Target, an ArsR/SmtB family metalloregulatory transcription factor from Vibrio (possibly one domain of it): MQDIFEALSDPHRRKILDMLKHGELCSSDIASQLDITPASVTHHLNKLRSANLIIKTRKGRNIYYTVHTSLMEDVLTYMYSLIDTKGLK

Starting nanobody: EVQLAESGGGLVEPGGSLRLSCAASGRSISGGLLGWGRQAPGKQRELVATIDMFGTTEYVDSVKGRFTISRDNAKNTVYLQMNSLKPEDTAVYYCNAKWFNLSTGLQESWGQGTQVTVSS

The site is a helical stretch of the target from T69 to L82, together with loop residues M1, D84 and K86 to L88. Numbering runs sequentially along each chain, not by an antibody scheme. All structures and outcomes here are computed, not measured.

At the start, the nanobody's CDR3 lies along the helix: L102 meets target T69 and E73, F100 covers L76 and Y80, L106 touches Y80, and K98 pairs with D84. In CDR1, R27 pairs with target E73 and L33 rests on Y80 and S81. CDR2 residues M53 and F54 lie around target M1, D74 and Y78, while T50, E58 and framework V60 meet L88. This is the first working design.

## Candidate 1

W99R and L102K, both in CDR3, rank higher and are carried forward. W99 only grazes target T77, whereas R99 forms a salt bridge with D74. K102 keeps the contact with target T69 and the backbone hydrogen bond to E73. Added positive charge plausibly suits this acidic patch.

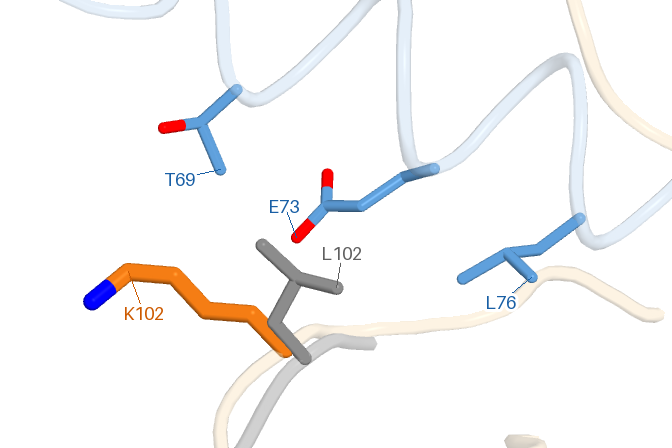
L102K beside target T69, E73 and L76, with the old side chain gray, the new one orange and target residues blue. Throughout, dashed lines are the polar contacts of just the one model drawn; the discussion ignores those that don't recur across predictions.

## Candidate 2

F54Y and Y59V in CDR2, with L106F in CDR3, rank lower. Beforehand, F54 lies against target M1 and Y78, L106 touches Y80, and Y59 hardly reaches L88. The candidate has no reliable modelled placement, so the cause stays open.

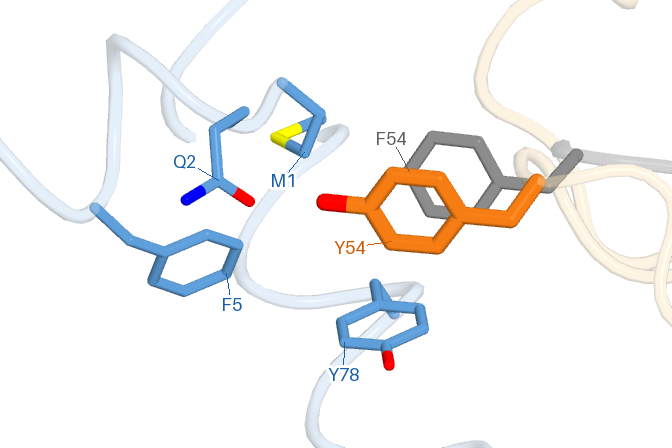
F54Y with target M1, Q2, F5 and Y78.

## Candidate 3

With G31Y and G32S in CDR1 and F54I in CDR2, the nanobody is expected to be a weaker binder. The glycines sit at the edge of target T77, with G31 also near D74, and F54 covers M1 and Y78. The new complex is too uncertain to show which change matters.

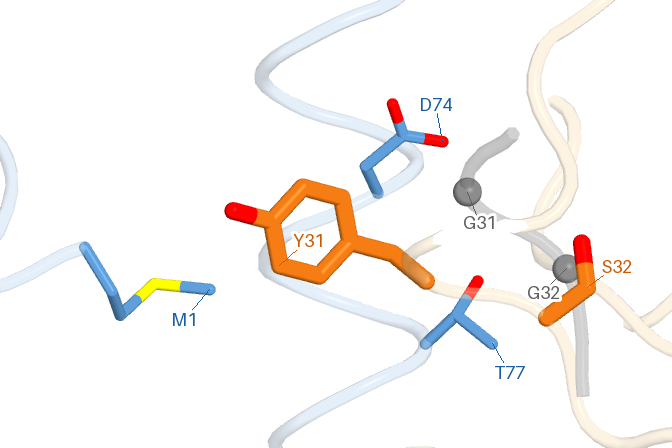
G31Y and G32S near target M1, D74 and T77.

## Candidate 4

The pair F54W and L106Q is predicted to be damaging. It enlarges the ring beside target M1 and Y78 and makes the residue against Y80 polar. Either could disturb hydrophobic packing, but no dependable pose emerges to check this.

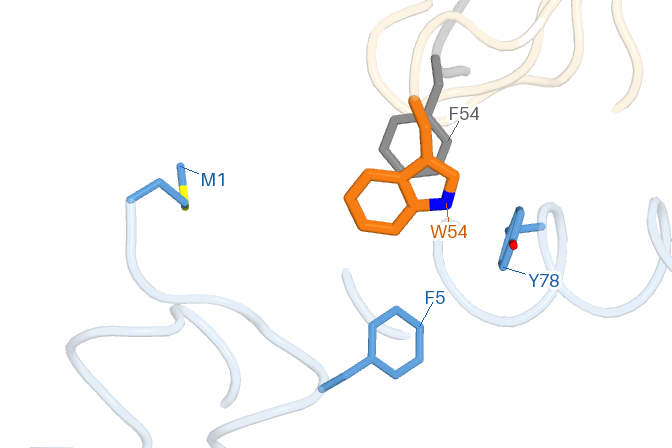
F54W with target M1, F5 and Y78.

## Candidate 5

G31N with K102R ranks lower. Asparagine replaces the glycine near target D74 and T77, while arginine preserves the charge beside T69 and E73. The docking is uncertain, so contacts offer no explanation.

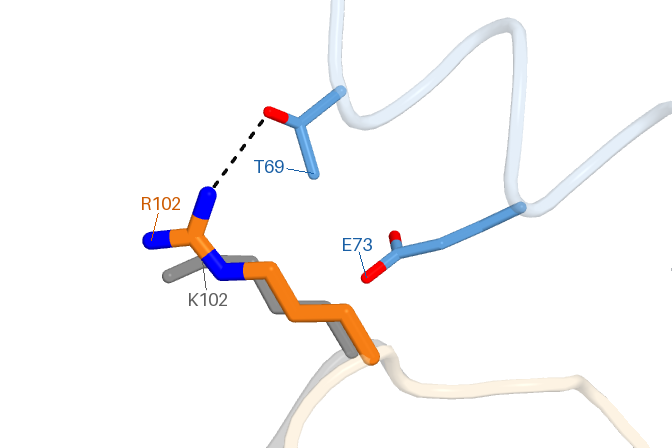
K102R beside target T69 and E73.

## Candidate 6

R27P, G31D and Y59F together rank far lower, again without a trustworthy pose. Proline cannot make R27's salt bridge with target E73, and D31 would bring negative charge near D74, so lost attraction and new repulsion are both possible. Position 59 has little contact to lose.

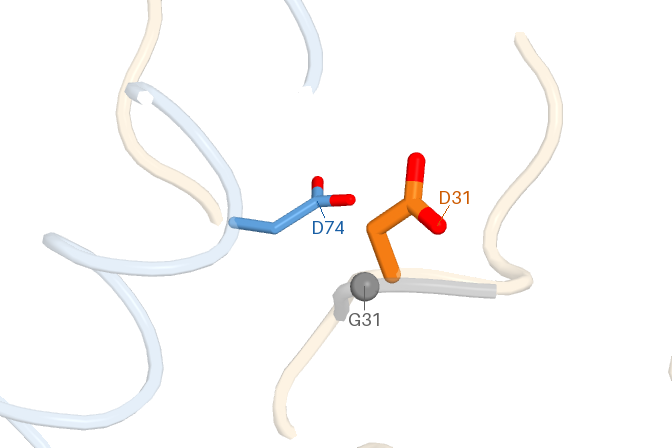
G31D near target D74.

## Candidate 7

K102R and S103L in CDR3 are predicted to be tolerated, with essentially no change in rank, so the working design stays. R102 reproduces lysine's contacts with target T69 and E73, and position 103 has no lasting contact either way. This suggests that G31N was the liability in candidate 5.

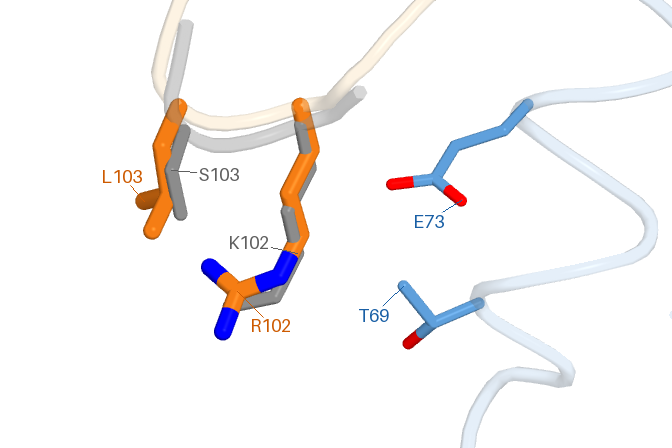
K102R and S103L with target T69 and E73.

## Candidate 8

K98T with F100T, in CDR3, ranks about level and is not retained. T98 gives up the salt bridge to target D84. T100 loses the ring's contact with Y80, but keeps L76, reaches E73 and adds hydrogen bonding to T77. The polar gains may offset the losses.

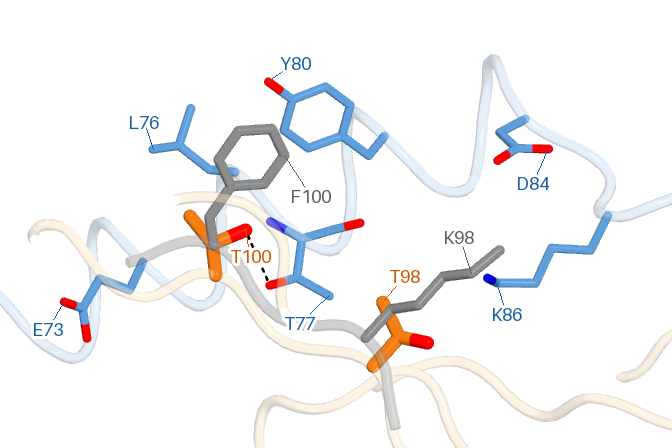
F100T and K98T with target E73, L76, T77, Y80, D84 and K86.

## Candidate 9

F54V in CDR2 and N101Y in CDR3 are predicted to be advantageous and join the working design. V54 keeps target Y78 but releases M1, and Y101, like the asparagine, only brushes E73. The gain may be indirect: R99 adds a hydrogen bond to the target's S70 backbone and takes over the E73 salt bridge from R27.

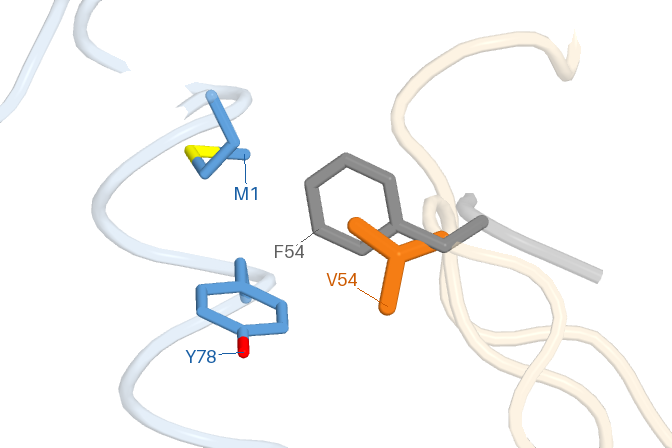
F54V with target M1 and Y78.

## Candidate 10

F100L and Y101R give what is expected to be a weaker binder. L100 keeps phenylalanine's contacts, and R101 gains a salt bridge with target E73. However, R99 loses its bonds to E73 and S70, and L33 leaves Y80. The neighbouring arginines may be competing for the same carboxylate.

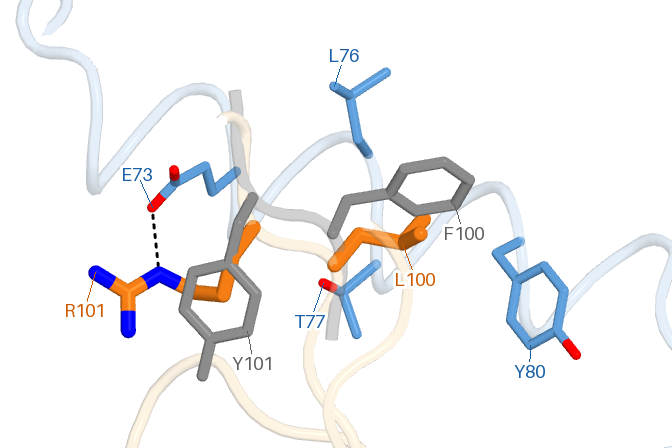
F100L and Y101R with target E73, L76, T77 and Y80.

## Candidate 11

G31S combined with V54Y ranks lower. S31 hydrogen-bonds to target D74, which glycine scarcely reached, and Y54 regains M1 while holding Y78. These added contacts do not explain the decline.

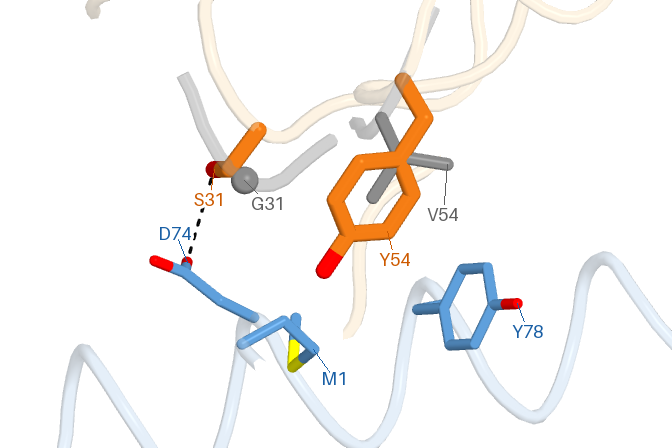
V54Y and G31S with target M1, D74 and Y78.

## Candidate 12

M53A in CDR2 and F100I in CDR3 rank higher, and both are kept. A53 gives up methionine's contacts with target M1, D74 and Y78, while V54 picks up M1 and L33 leaves Y80. I100 retains L76, Y80 and the backbone hydrogen bond to T77, and now also nestles against T77. A branched side chain may fit the helix well, though its effect is not isolated.

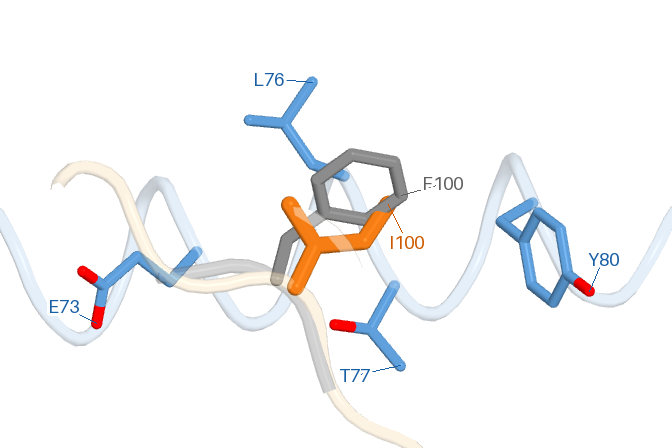
F100I with target E73, L76, T77 and Y80.

## Candidate 13

G31M and L33G in CDR1, with K102R, yield an expected stronger binder and the next working design. M31 fills the space by target M1, D74 and Y78 that M53 once occupied, and forms a backbone-to-backbone hydrogen bond with Y78. G33 largely withdraws from S81, while A53 gains Y78 and a backbone hydrogen bond to S81, perhaps because the loops can settle closer.

R102 behaves like lysine. Elsewhere, R27 regains target E73, V54 releases M1, and R99 loses its S70 bond and its packing against E73.

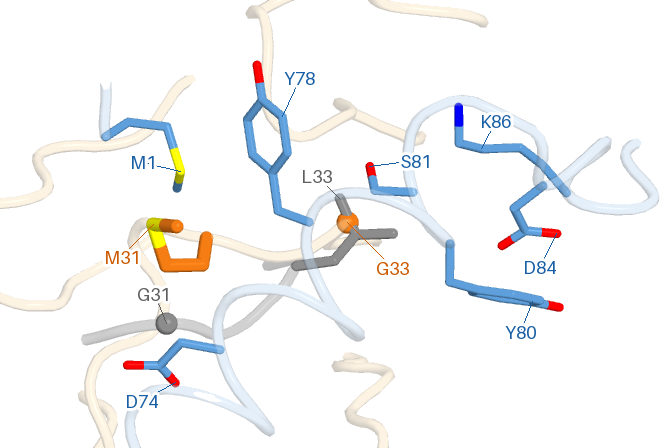
G31M and L33G with target M1, D74, Y78, Y80, S81, D84 and K86.

## Candidate 14

G32T, G33Y and I100N are predicted to be severely damaging. The glycines lie at the margin of target S81, where a tyrosine might crowd the interface, and asparagine replaces the hydrophobic cover over L76 and Y80. With no reliable pose, both explanations are conjecture.

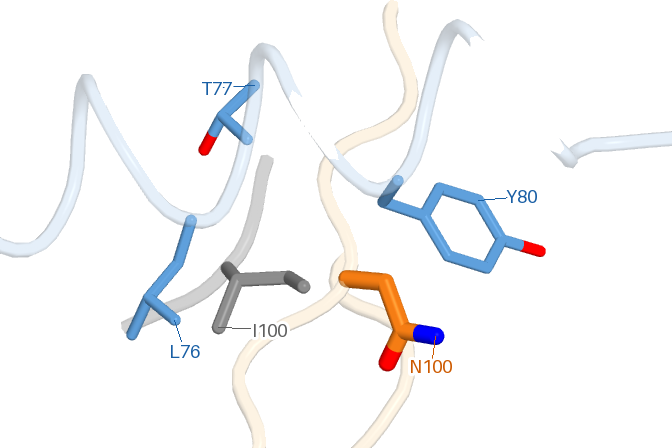
I100N with target L76, T77 and Y80, the variant laid onto the earlier design's pose.

## Candidate 15

E58G in CDR2 with R99G in CDR3 ranks lower. Position 58 only skims the target loop around L88, before and after. G99 loses the salt bridge to D74 and most contact with T77, which is the likelier cause, even though R27 picks up D74 and T50 shifts from K86 to G87 and L88.

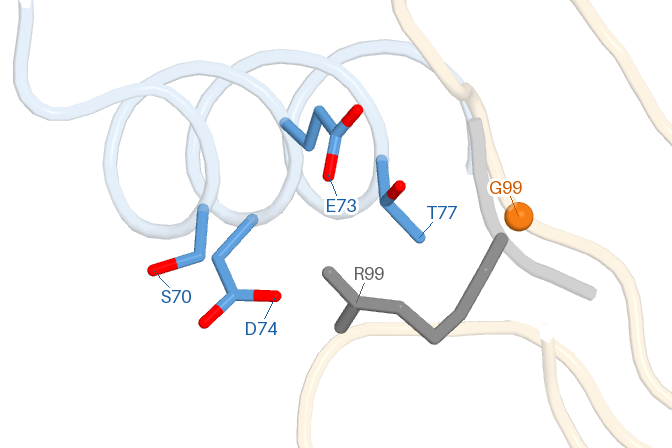
R99G with target S70, E73, D74 and T77.

## Candidate 16

G32R in CDR1, with G55D, E58Q and Y59F in CDR2, is predicted to be advantageous, and the whole set is adopted. Q58 settles against target L88, which glutamate only grazed. R32 and F59 remain marginal, and D55 has no stable contact.

Nearby, framework L47 gains target G87, D52 gains S81, and R99 recovers its S70 bond, while R27 loses E73, T50 loses K86 and V60 loses L88. The interface adjusts broadly, and no single substitution can be credited.

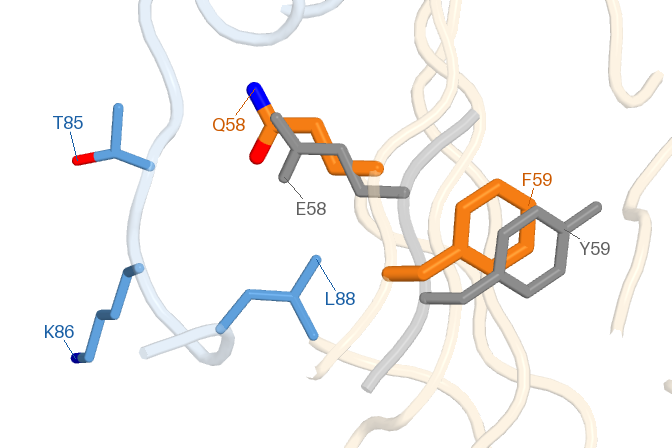
E58Q and Y59F with target T85, K86 and L88.

## Candidate 17

R32D in CDR1 and D52H in CDR2 rank much lower. Position 32 stays peripheral, and H52 keeps target S81 while adding a hydrogen bond to its backbone. However, the backbone hydrogen bonds from M31 to target Y78 and from A53 to S81 disappear, suggesting that both loops are displaced.

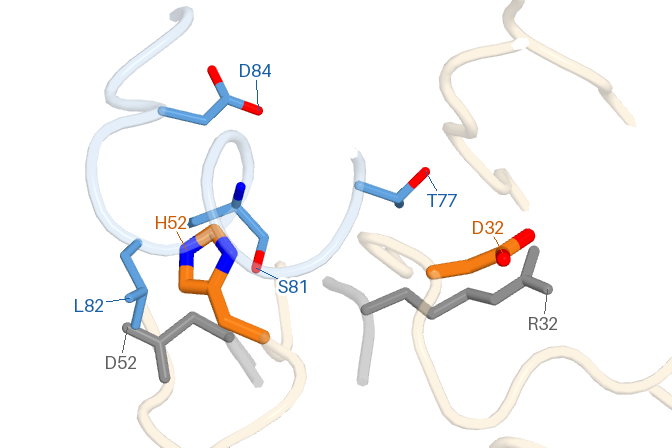
D52H and R32D with target T77, S81, L82 and D84.

## Candidate 18

With G33A and Y101A, the nanobody is expected to be a much weaker binder. Position 33 still just brushes target S81, and position 101 E73, so direct contacts explain little. L47, D52 and R99 lose their links to target G87, S81 and S70, while R27 gains D74, V60 gains L88 and I100 gains T77. The substituted residues may matter for loop shape.

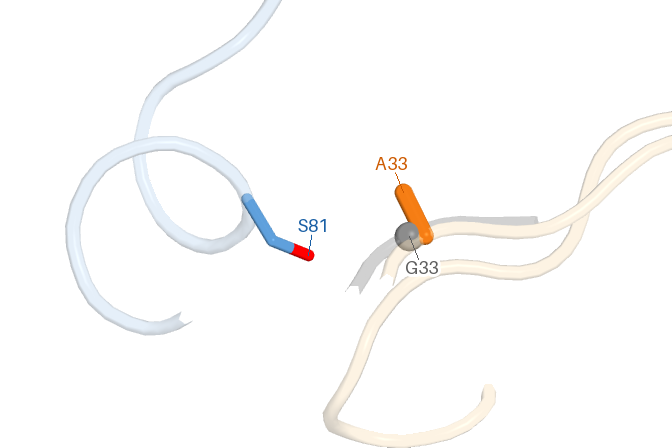
G33A beside target S81.

## What the target wants

Candidate 16 is the best design overall, ranking far above the start with a confidently predicted interface.

Its sequence: EVQLAESGGGLVEPGGSLRLSCAASGRSISMRGLGWGRQAPGKQRELVATIDAVDTTQFVDSVKGRFTISRDNAKNTVYLQMNSLKPEDTAVYYCNAKRIYRSTGLQESWGQGTQVTVSS

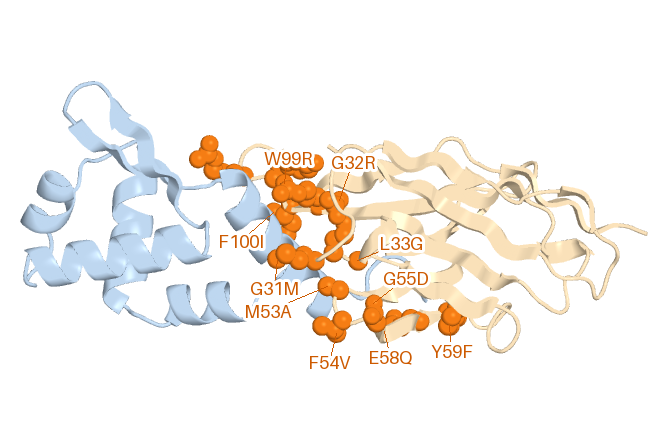
The whole final complex, with the target pale blue, the nanobody pale orange and side chains that differ from the start as orange spheres.

The predictions favor positive charge facing the target's acidic residues. Nanobody R99 bridges E73 and D74 and reaches the S70 backbone. Position 102 takes lysine or arginine, resting on T69 and bonding through its backbone to E73. K98 pairs with D84, although its loss is tolerated alongside F100T.

They also favor nonpolar packing along the helix: I100 against target L76 and Y80, with a backbone hydrogen bond to T77, and L106 against Y80. Around target Y78, the preferred arrangement is a flexible methionine at 31, which also reaches M1 and D74, with small A53 and V54, the latter touching L82. D52 and the A53 backbone hold target S81, while L47, T50 and Q58 meet the G87–L88 loop.

Most substitutions come in groups, so the cautions are tentative. The predictions disfavor combinations that put tyrosine or small polar residues at 31, tyrosine, tryptophan or isoleucine at 54, or asparagine at 100, as well as those that remove R99 or replace G33 or Y101. A new polar contact is a poor trade when it displaces R99 or the backbone hydrogen bonds to target Y78 and S81.